The target was the MobA-like NTP transferase domain-containing protein from Verrucomicrobiae, possibly a single domain of it.

Target sequence: MPILLPPTQELERPTAIHLLAGGQSRRMGQNKADLMLGPLPLAQWSLRSAESLNQGEVTMVQEDRRSGQGPLAGMETAMLATPARIHLFLTCDMPFVSSRTMGDLMSVSSQHQRIACMQSRGYMGFPMAVPHSTLSRIGDLLDARQHRVQSLLSVPSTLCFAWQEEDAAEAWNINTPEDLAIARECIERDGSVAPLIDRQKPLSCVQGNLS

Starting minibinder sequence: MIDEKEVKKDLKALYSEYLSSALAVKKLFKKSGGSKKSFKKAMKTAEKKYKRRVKEYLKEKKSQ

Co-folded model of the target and the binder:
């Protein structure tokens, strides 16, 4: 790896938010990020919520240094391009993740200096917040050809949180045309886009020890 | 010979996915105040996806 990592004390940017929109998001002859959900491309739903936080730079990551090696490669690319103490990763698949959830994950990750991620149906995944020091672990995994997000997350130090019932809409994952059709129906109201209501309760930790 | 325990586990996971989708649809419509007609259409599409996924899964397992 020819890139030198800056020391942690030199990372003046407290947070950076990244939308992963690279290779795996391509479906139906088009980039999934560009598919329309009401008046906005799919990617813009997540970006709008992230931008409303006013907590660091928000970027879209469409290419990676390790071409075709999955989400970990996109994360590596993003962290190298925009160094920050804490990185939040979003995907286009989950357009309804709230700014409150995003902020909570970054706060917990920063406070404990540990990965903080959401879990859906028993699988840890996105959205997730990671300390910048995680970059070396991601690089090691990719060098060892371990491309699965689970390889990064399946360690005792990972803080994992479950979606509460009132927040089930945020966990909506768009993987098929039916998923998108359902989402389109849910947000349409007489030619307008329905407002989304933020979560009111703290995240519920299901893995990891919080003190 | 098909592993019945593994198939039962996988079918439960597909059903759980459907239940999660149904809950998400209900919550979105409650928050948005969407029409009853749109709600029923969304729920029907979620059920159709579930049935399609079950059929595809069973076909795949028979071809193994």
């Amino acid at each position: 790896m020819p890139i030198l990592l800056p020391p942690t004390q030199e990372l003046e940017r407290p947070t950076a938010i990244h939308l992963l929109a690279g290779g795996q998001s391509r479906r139906m002859g088009q980039n999934k990020a560009d598919l329309m959900l009401g008046p906005l491309p799919l990617a813009q739903w997540s970006l709008r919520s992230a931008e409303s936080l006013n907590q660091g730079e928000v970027t879209m990551v469409q290419e990676d240094r390790r071409s075709g090696q999955g989400p970990l490669a996109g994360m590596e690319t993003a962290m190298l391009a925009t160094p920050a103490r804490i990185h939040l990763f979003l995907t286009c698949d989950m357009p309804f993740v709230s700014s409150r959830t995003m902020g909570d994950l970054m706060s917990v990750s920063s406070q404990h200096q540990r990965i903080a991620c959401m879990q859906s149906r028993g699988y840890m995944g996105f959205p997730m917040a990671v300390p910048h020091s995680t970059l070396s672990r991601i690089g090691d995994l990719l060098d060892a050809r371990q491309h699965r997000v689970q390889s990064l997350l399946s360690v005792p130090s990972t803080l994992c949180f479950a979606w509460q019932e009132e927040d089930a809409a945020e966990a909506w994952n768009i993987n098929t045309p039916e998923d998108l059709a359902i989402a389109r129906e849910c947000i349409e109201r007489d030619g307008s886009v329905a407002p989304l209501i933020d979560r009111q309760k703290p995240l519920s930790c299901v893995q990891g020890n919080l003190s | 010979m098909i592993d019945e325990k593994e198939v039962k586990k996988d079918l439960k996971a597909l059903y759980s996915e459907y239940l999660s989708s149904a809950l998400a649809v209900k919550k979105l419509f409650k928050k948005s105040g969407g029409s009853k007609k749109s709600f029923k259409k969304a729920m029907k599409t979620a059920e159709k996806k579930y049935k399609r996924r079950v059929k595809e899964y069973l076909k795949e397992k028979k071809s193994q």

Nothing was measured in the laboratory: every structure and every outcome was a computed prediction.

The first mutant combined S32->D in the binder's first helix with T45->R in its second, and predicted affinity was essentially unchanged. S32 had formed a hydrogen bond to the backbone of target C186, whereas the aspartate found no consistent partner. T45 had rested against target E178 and I182; the longer arginine kept I182, reached A181 and made a salt bridge with E185. A loss at one site may have offset a gain at the other, or both may have mattered little. The starting design remained the current lead.

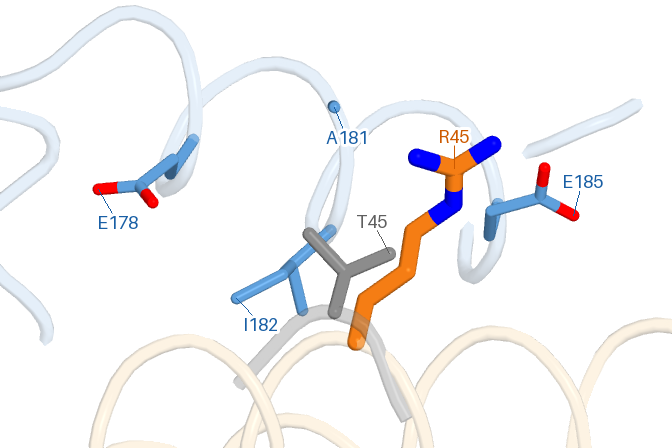
Binder substitution T45->R near target E178, A181, I182 and E185, with the old side chain in gray, the new one in orange and target residues in blue. In every panel, a dashed line is a polar contact in that particular model; only those that persist from model to model count as bonds in the text.

With A13->D, in the first helix, predicted affinity increased. The alanine had made no lasting contact with the target, and the aspartate only grazed target R121. Elsewhere, binder K27 began to lie against target E166. An acidic group near an arginine could be favorable, but so faint a contact did not adequately explain the gain. This mutant became the current lead.

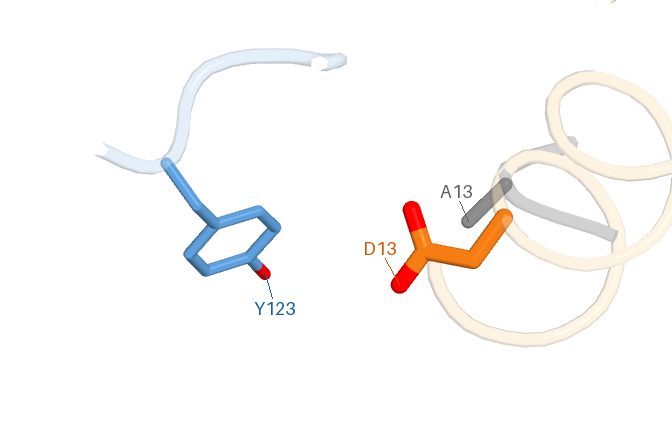
Binder substitution A13->D, shown with target Y123.

Introducing A24->S and V25->T together made the binder far less likely to bind, by the model. In the middle of the first helix, A24 had lain against target W172 and V25 against target C186. The mutant could not be placed on the target with confidence, so its contacts were unknown. Both substitutions put a hydroxyl group on a nonpolar face, and the cost of burying such groups without hydrogen-bonding partners was a plausible cause. Neither could be blamed individually, and both were discarded.

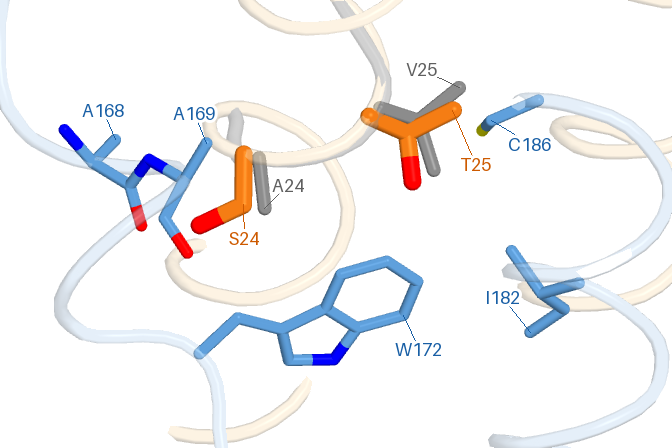
Binder substitutions A24->S and V25->T laid onto the earlier design's pose, with target A168, A169, W172, I182 and C186.

The single substitution K27->I was predicted to stabilize the complex. Like the lysine before it, this first-helix isoleucine sat against target E166, while binder K31 lost a contact with target L196. The lysine had formed no salt bridge with the glutamate, so a compact hydrophobic side chain may have been better suited to covering the nonpolar parts of that surface. I27 was carried forward in the current lead.

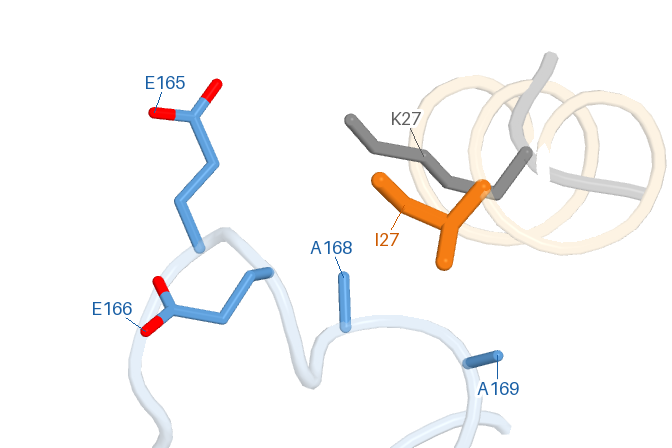
Binder substitution K27->I beside target E165, E166, A168 and A169.

Predicted affinity rose when S20->Q was paired with T45->L. In the first helix, S20 had only brushed target R121, and the glutamine instead made light contact with target A168, A171 and W172. In the second, leucine met target I182 just as threonine had. Leucine offers more hydrocarbon surface to an isoleucine and favors helix formation more than threonine does, which may have helped, although the two effects were not separated. Both substitutions entered the current lead.

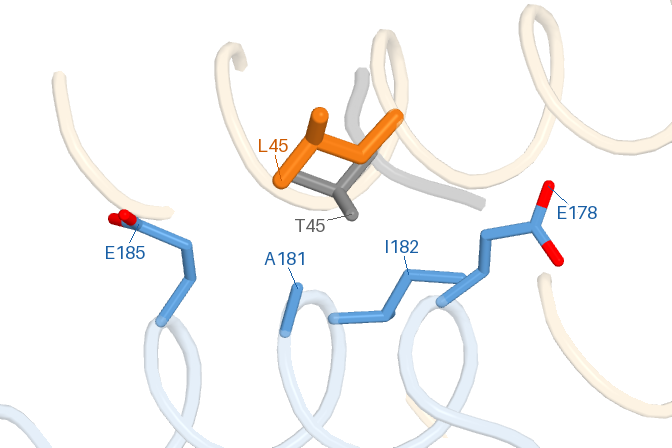
Binder substitution T45->L near target E178, A181, I182 and E185.

A mutant carrying S38->R and A42->Y, both in the second helix, showed a large fall in predicted affinity. S38 had sat against target E188 and formed a hydrogen bond to it, and A42 had lain against target E185. No reliable binding arrangement emerged for the mutant. Although arginine might seem to suit an acidic surface, both replacements were much bulkier than the originals and may have crowded the target helix. The pair was not retained.

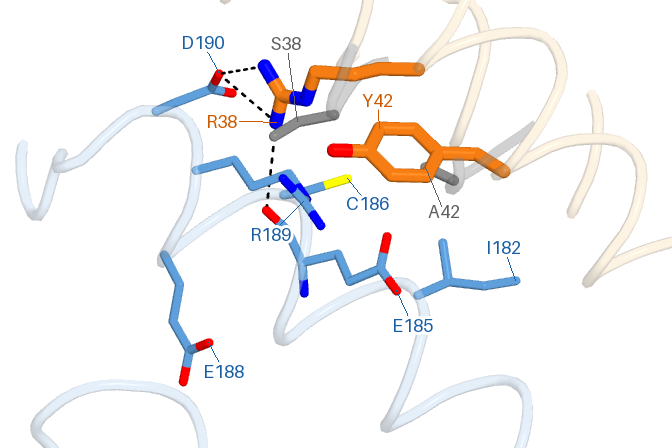
Binder substitutions A42->Y and S38->R, with target I182, E185, C186, E188, R189 and D190.

K31->A, toward the end of the first helix, was predicted to be harmless. The lysine had no persistent target contact in the current lead, and the alanine merely skimmed target P195. Binder A24 gained a contact with target A168, while binder S21 lost its hydrogen bond to target W172. The lysine side chain apparently contributed little, but removing it offered no advantage, so it stayed.

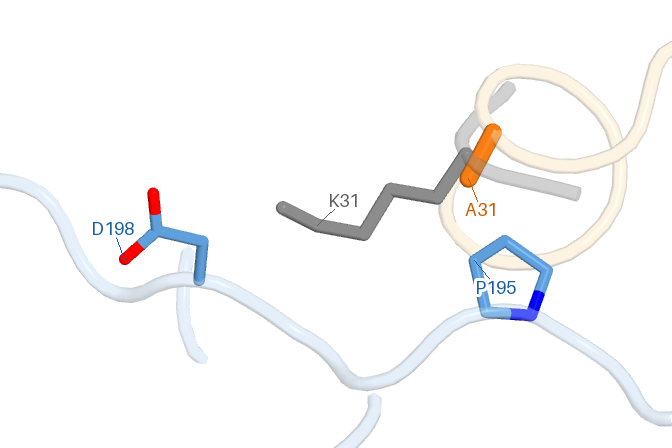
Binder substitution K31->A near target P195 and D198.

The combination of L23->F and K49->E was predicted to destabilize the complex. L23, in the first helix, had fitted against target E165 and A168, whereas phenylalanine kept only a marginal contact with A168. K49, in the second, had lain along target E178 and formed a salt bridge with target D179. Glutamate gave up that bridge and brought a negative charge close to E178. Binder S21 also lost its hydrogen bond to target W172. New polar contacts, from binder E17, Q20 and S38 to target R121, S120 and E185 respectively, evidently did not compensate. Poorer packing and charge repulsion were both plausible causes, and the current lead was kept.

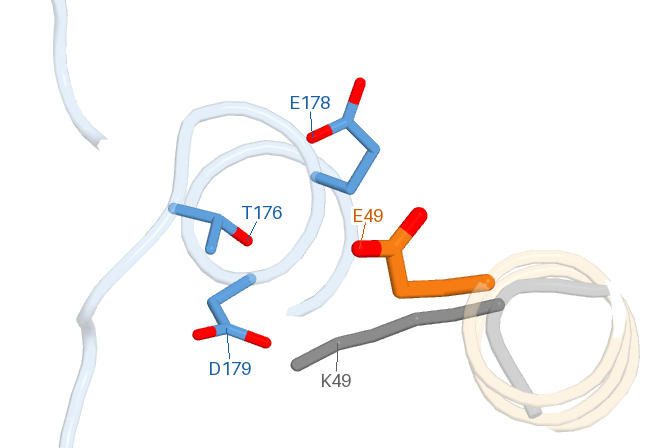
Binder substitution K49->E beside target T176, E178 and D179.

For F29->V together with K41->R, predicted affinity increased. The first-helix phenylalanine had touched target E185 and C186, and the smaller valine retained only C186. In the second helix, arginine preserved the lysine's packing and salt bridge with E185 and added a bridge to target E188. Binder A24 also picked up target A168, and binder S21 lost its hydrogen bond to target W172. The broad guanidinium group, able to span neighboring carboxylates, offered a reasonable explanation, though the valine may have shared in the gain. This mutant became the current lead.

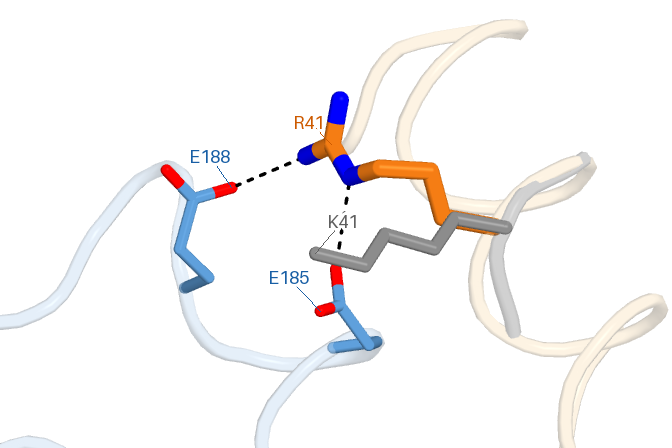
Binder substitution K41->R with target E185 and E188.

S16->E and Q20->K, a turn apart in the first helix, left predicted affinity about where it was. S16 had made glancing contact with target R121, which the glutamate did not maintain. Q20 had lightly touched target R121 and A168, and the lysine kept only the latter. Both positions seemed peripheral enough to accept a charge, and neither substitution was adopted.

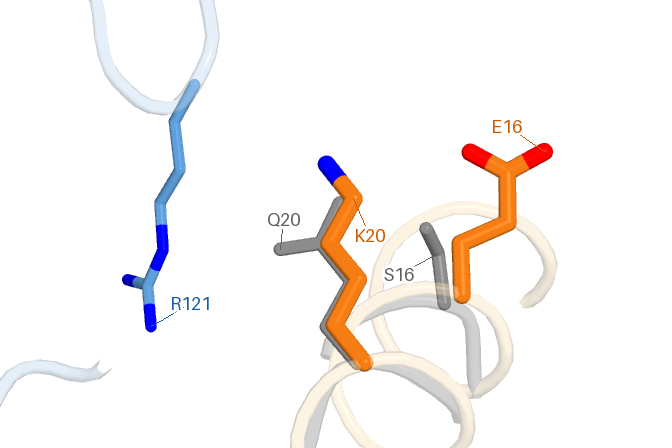
Binder substitutions Q20->K and S16->E, with target R121.

The reversion D13->A had no appreciable effect on predicted affinity. Aspartate and alanine alike only grazed target R121. The earlier benefit of D13 was therefore not reproduced in this background, which argued against an important charge interaction at this site. The current lead nevertheless kept the aspartate.

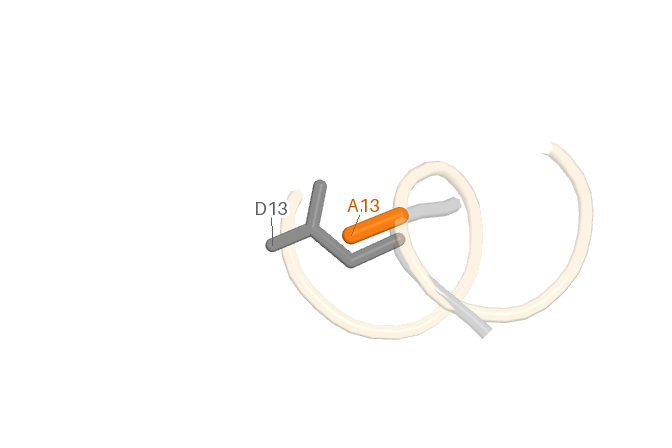
Binder substitution D13->A, with no target residue close enough to be drawn.

Pairing L23->K with S38->F was predicted to be harmful. Lysine kept the leucine's contact with target E165, without forming a salt bridge, and lost target A168, as did neighboring binder A24. At position 38, serine had been lightly touching target E185 and E188, and phenylalanine brushed only E185. Both replacements of L23 had thus loosened contact with A168, suggesting that leucine fitted there best, but each had been accompanied by another substitution. The mutant was set aside.

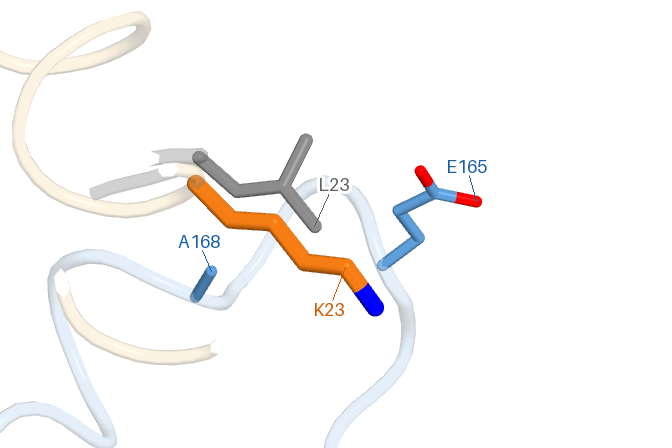
Binder substitution L23->K beside target E165 and A168.

When K31->A was made in the current lead, which now held V29 and R41, predicted affinity again held steady. This time the lysine had rested on target I197, and the alanine only skirted target P195 and I197. Contact between the lysine and this target loop therefore appeared dispensable, and the lead was unchanged.

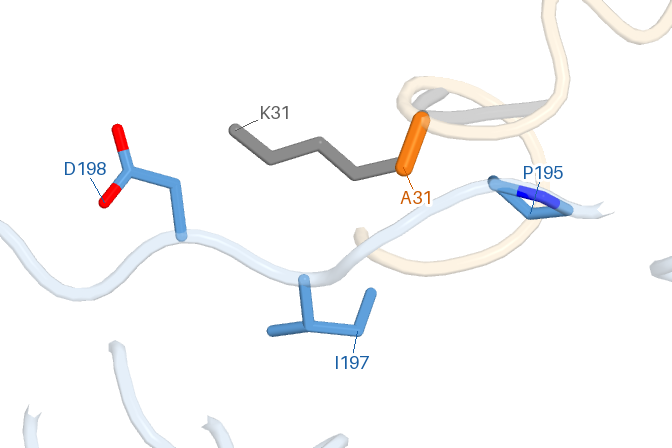
Binder substitution K31->A near target P195, I197 and D198.

Predicted affinity decreased with V29->A and L45->A. V29 had packed against target C186, which the alanine no longer reliably reached. L45 had covered target A181 and I182, and its replacement retained only I182. Shortening both side chains probably left this target helix less well covered, although the share of each was unresolved. V29 and L45 were kept.

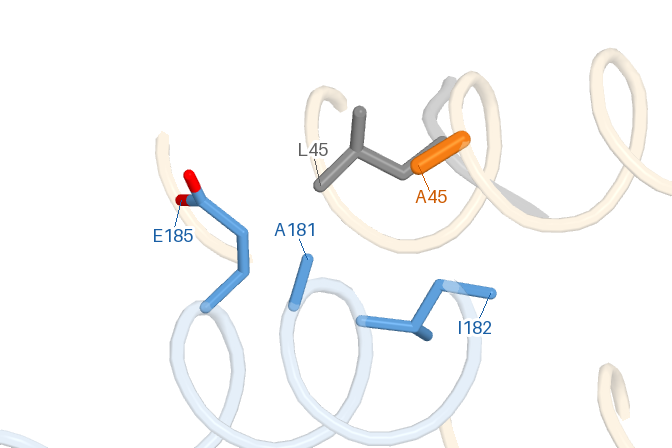
Binder substitution L45->A with target A181, I182 and E185.

By the model, the A46->V mutant was about as likely to bind as the current lead. The second-helix alanine had scarcely reached target I182, whereas valine packed against it. The added contact may have been redundant next to L45, or offset by valine's weaker preference for helices, and it was not carried forward.

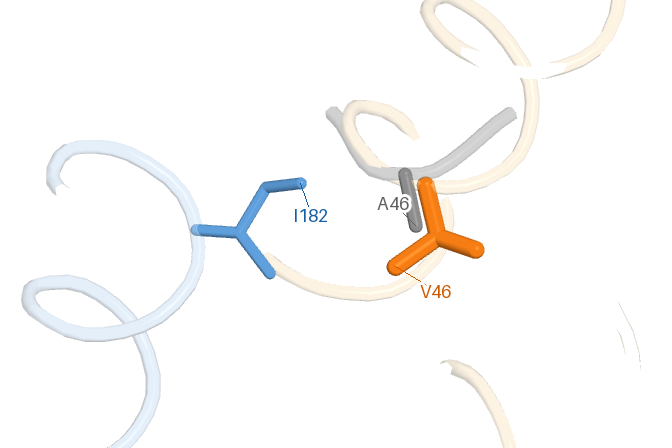
Binder substitution A46->V beside target I182.

A24->I combined with S32->Y was predicted to be neutral. Isoleucine kept the alanine's contacts with target A168 and W172 and added A169. Tyrosine exchanged the serine's hydrogen bond to the backbone of target C186 for one to the backbone of P195, and lay against target W45, I187, A194, P195 and I197. Binder K31 gained a hydrogen bond to the backbone of target L196, while binder I27 lost target A168. The contacts did not explain why this broader interface brought no benefit, and the current lead stood.

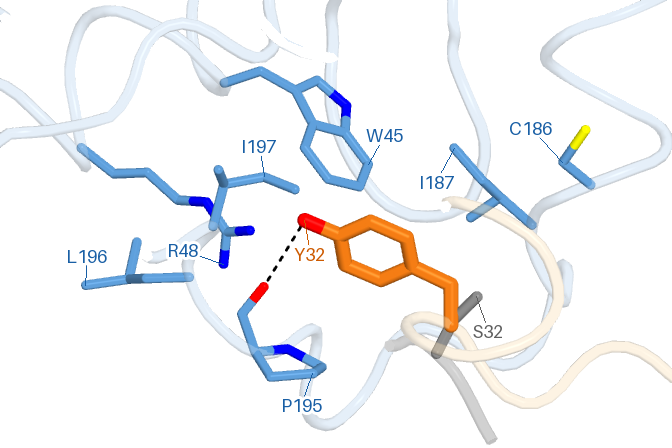
Binder substitution S32->Y among target W45, R48, C186, I187, P195, L196 and I197.

The best design overall carried A13->D, S20->Q, K27->I, F29->V, K41->R and T45->L. Its interface was modelled with confidence, and its predicted affinity was far higher than that of the starting design.

Final sequence: MIDEKEVKKDLKDLYSEYLQSALAVKILVKKSGGSKKSFKRAMKLAEKKYKRRVKEYLKEKKSQ

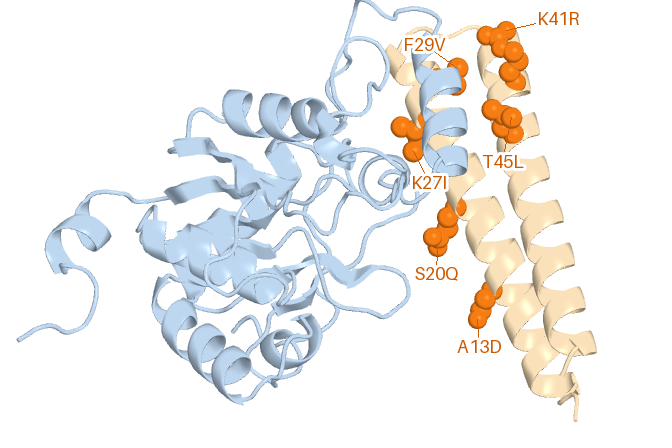
The whole final complex, with the target in pale blue, the binder in pale orange and side chains that differ from the start as orange spheres.

Taken together, the predictions favored a hydrophobic face on the binder's first helix: L23, A24 and I27 around target A168, V25 and V29 against target C186, and L28, which was never varied, against target F96, A169, W172 and C186. Of these, only I27 had its benefit shown in isolation. On the second helix they favored leucine at 45 over target A181 and I182, flanked by positive charges: R41 for target E185 and E188, K49 for target D179, and the unvaried R52 for target E178. Binder E17, also unvaried, paired with target R121. Positions 13, 16, 20, 31, 32 and 46 tolerated the alternatives tried, and position 24 accepted a larger nonpolar residue.

The changes the predictions disfavored, all tested in pairs, were hydroxyl groups at 24 and 25, bulky residues at 38 and 42, replacement of L23, a negative charge at 49, and truncation of 29 and 45 to alanine.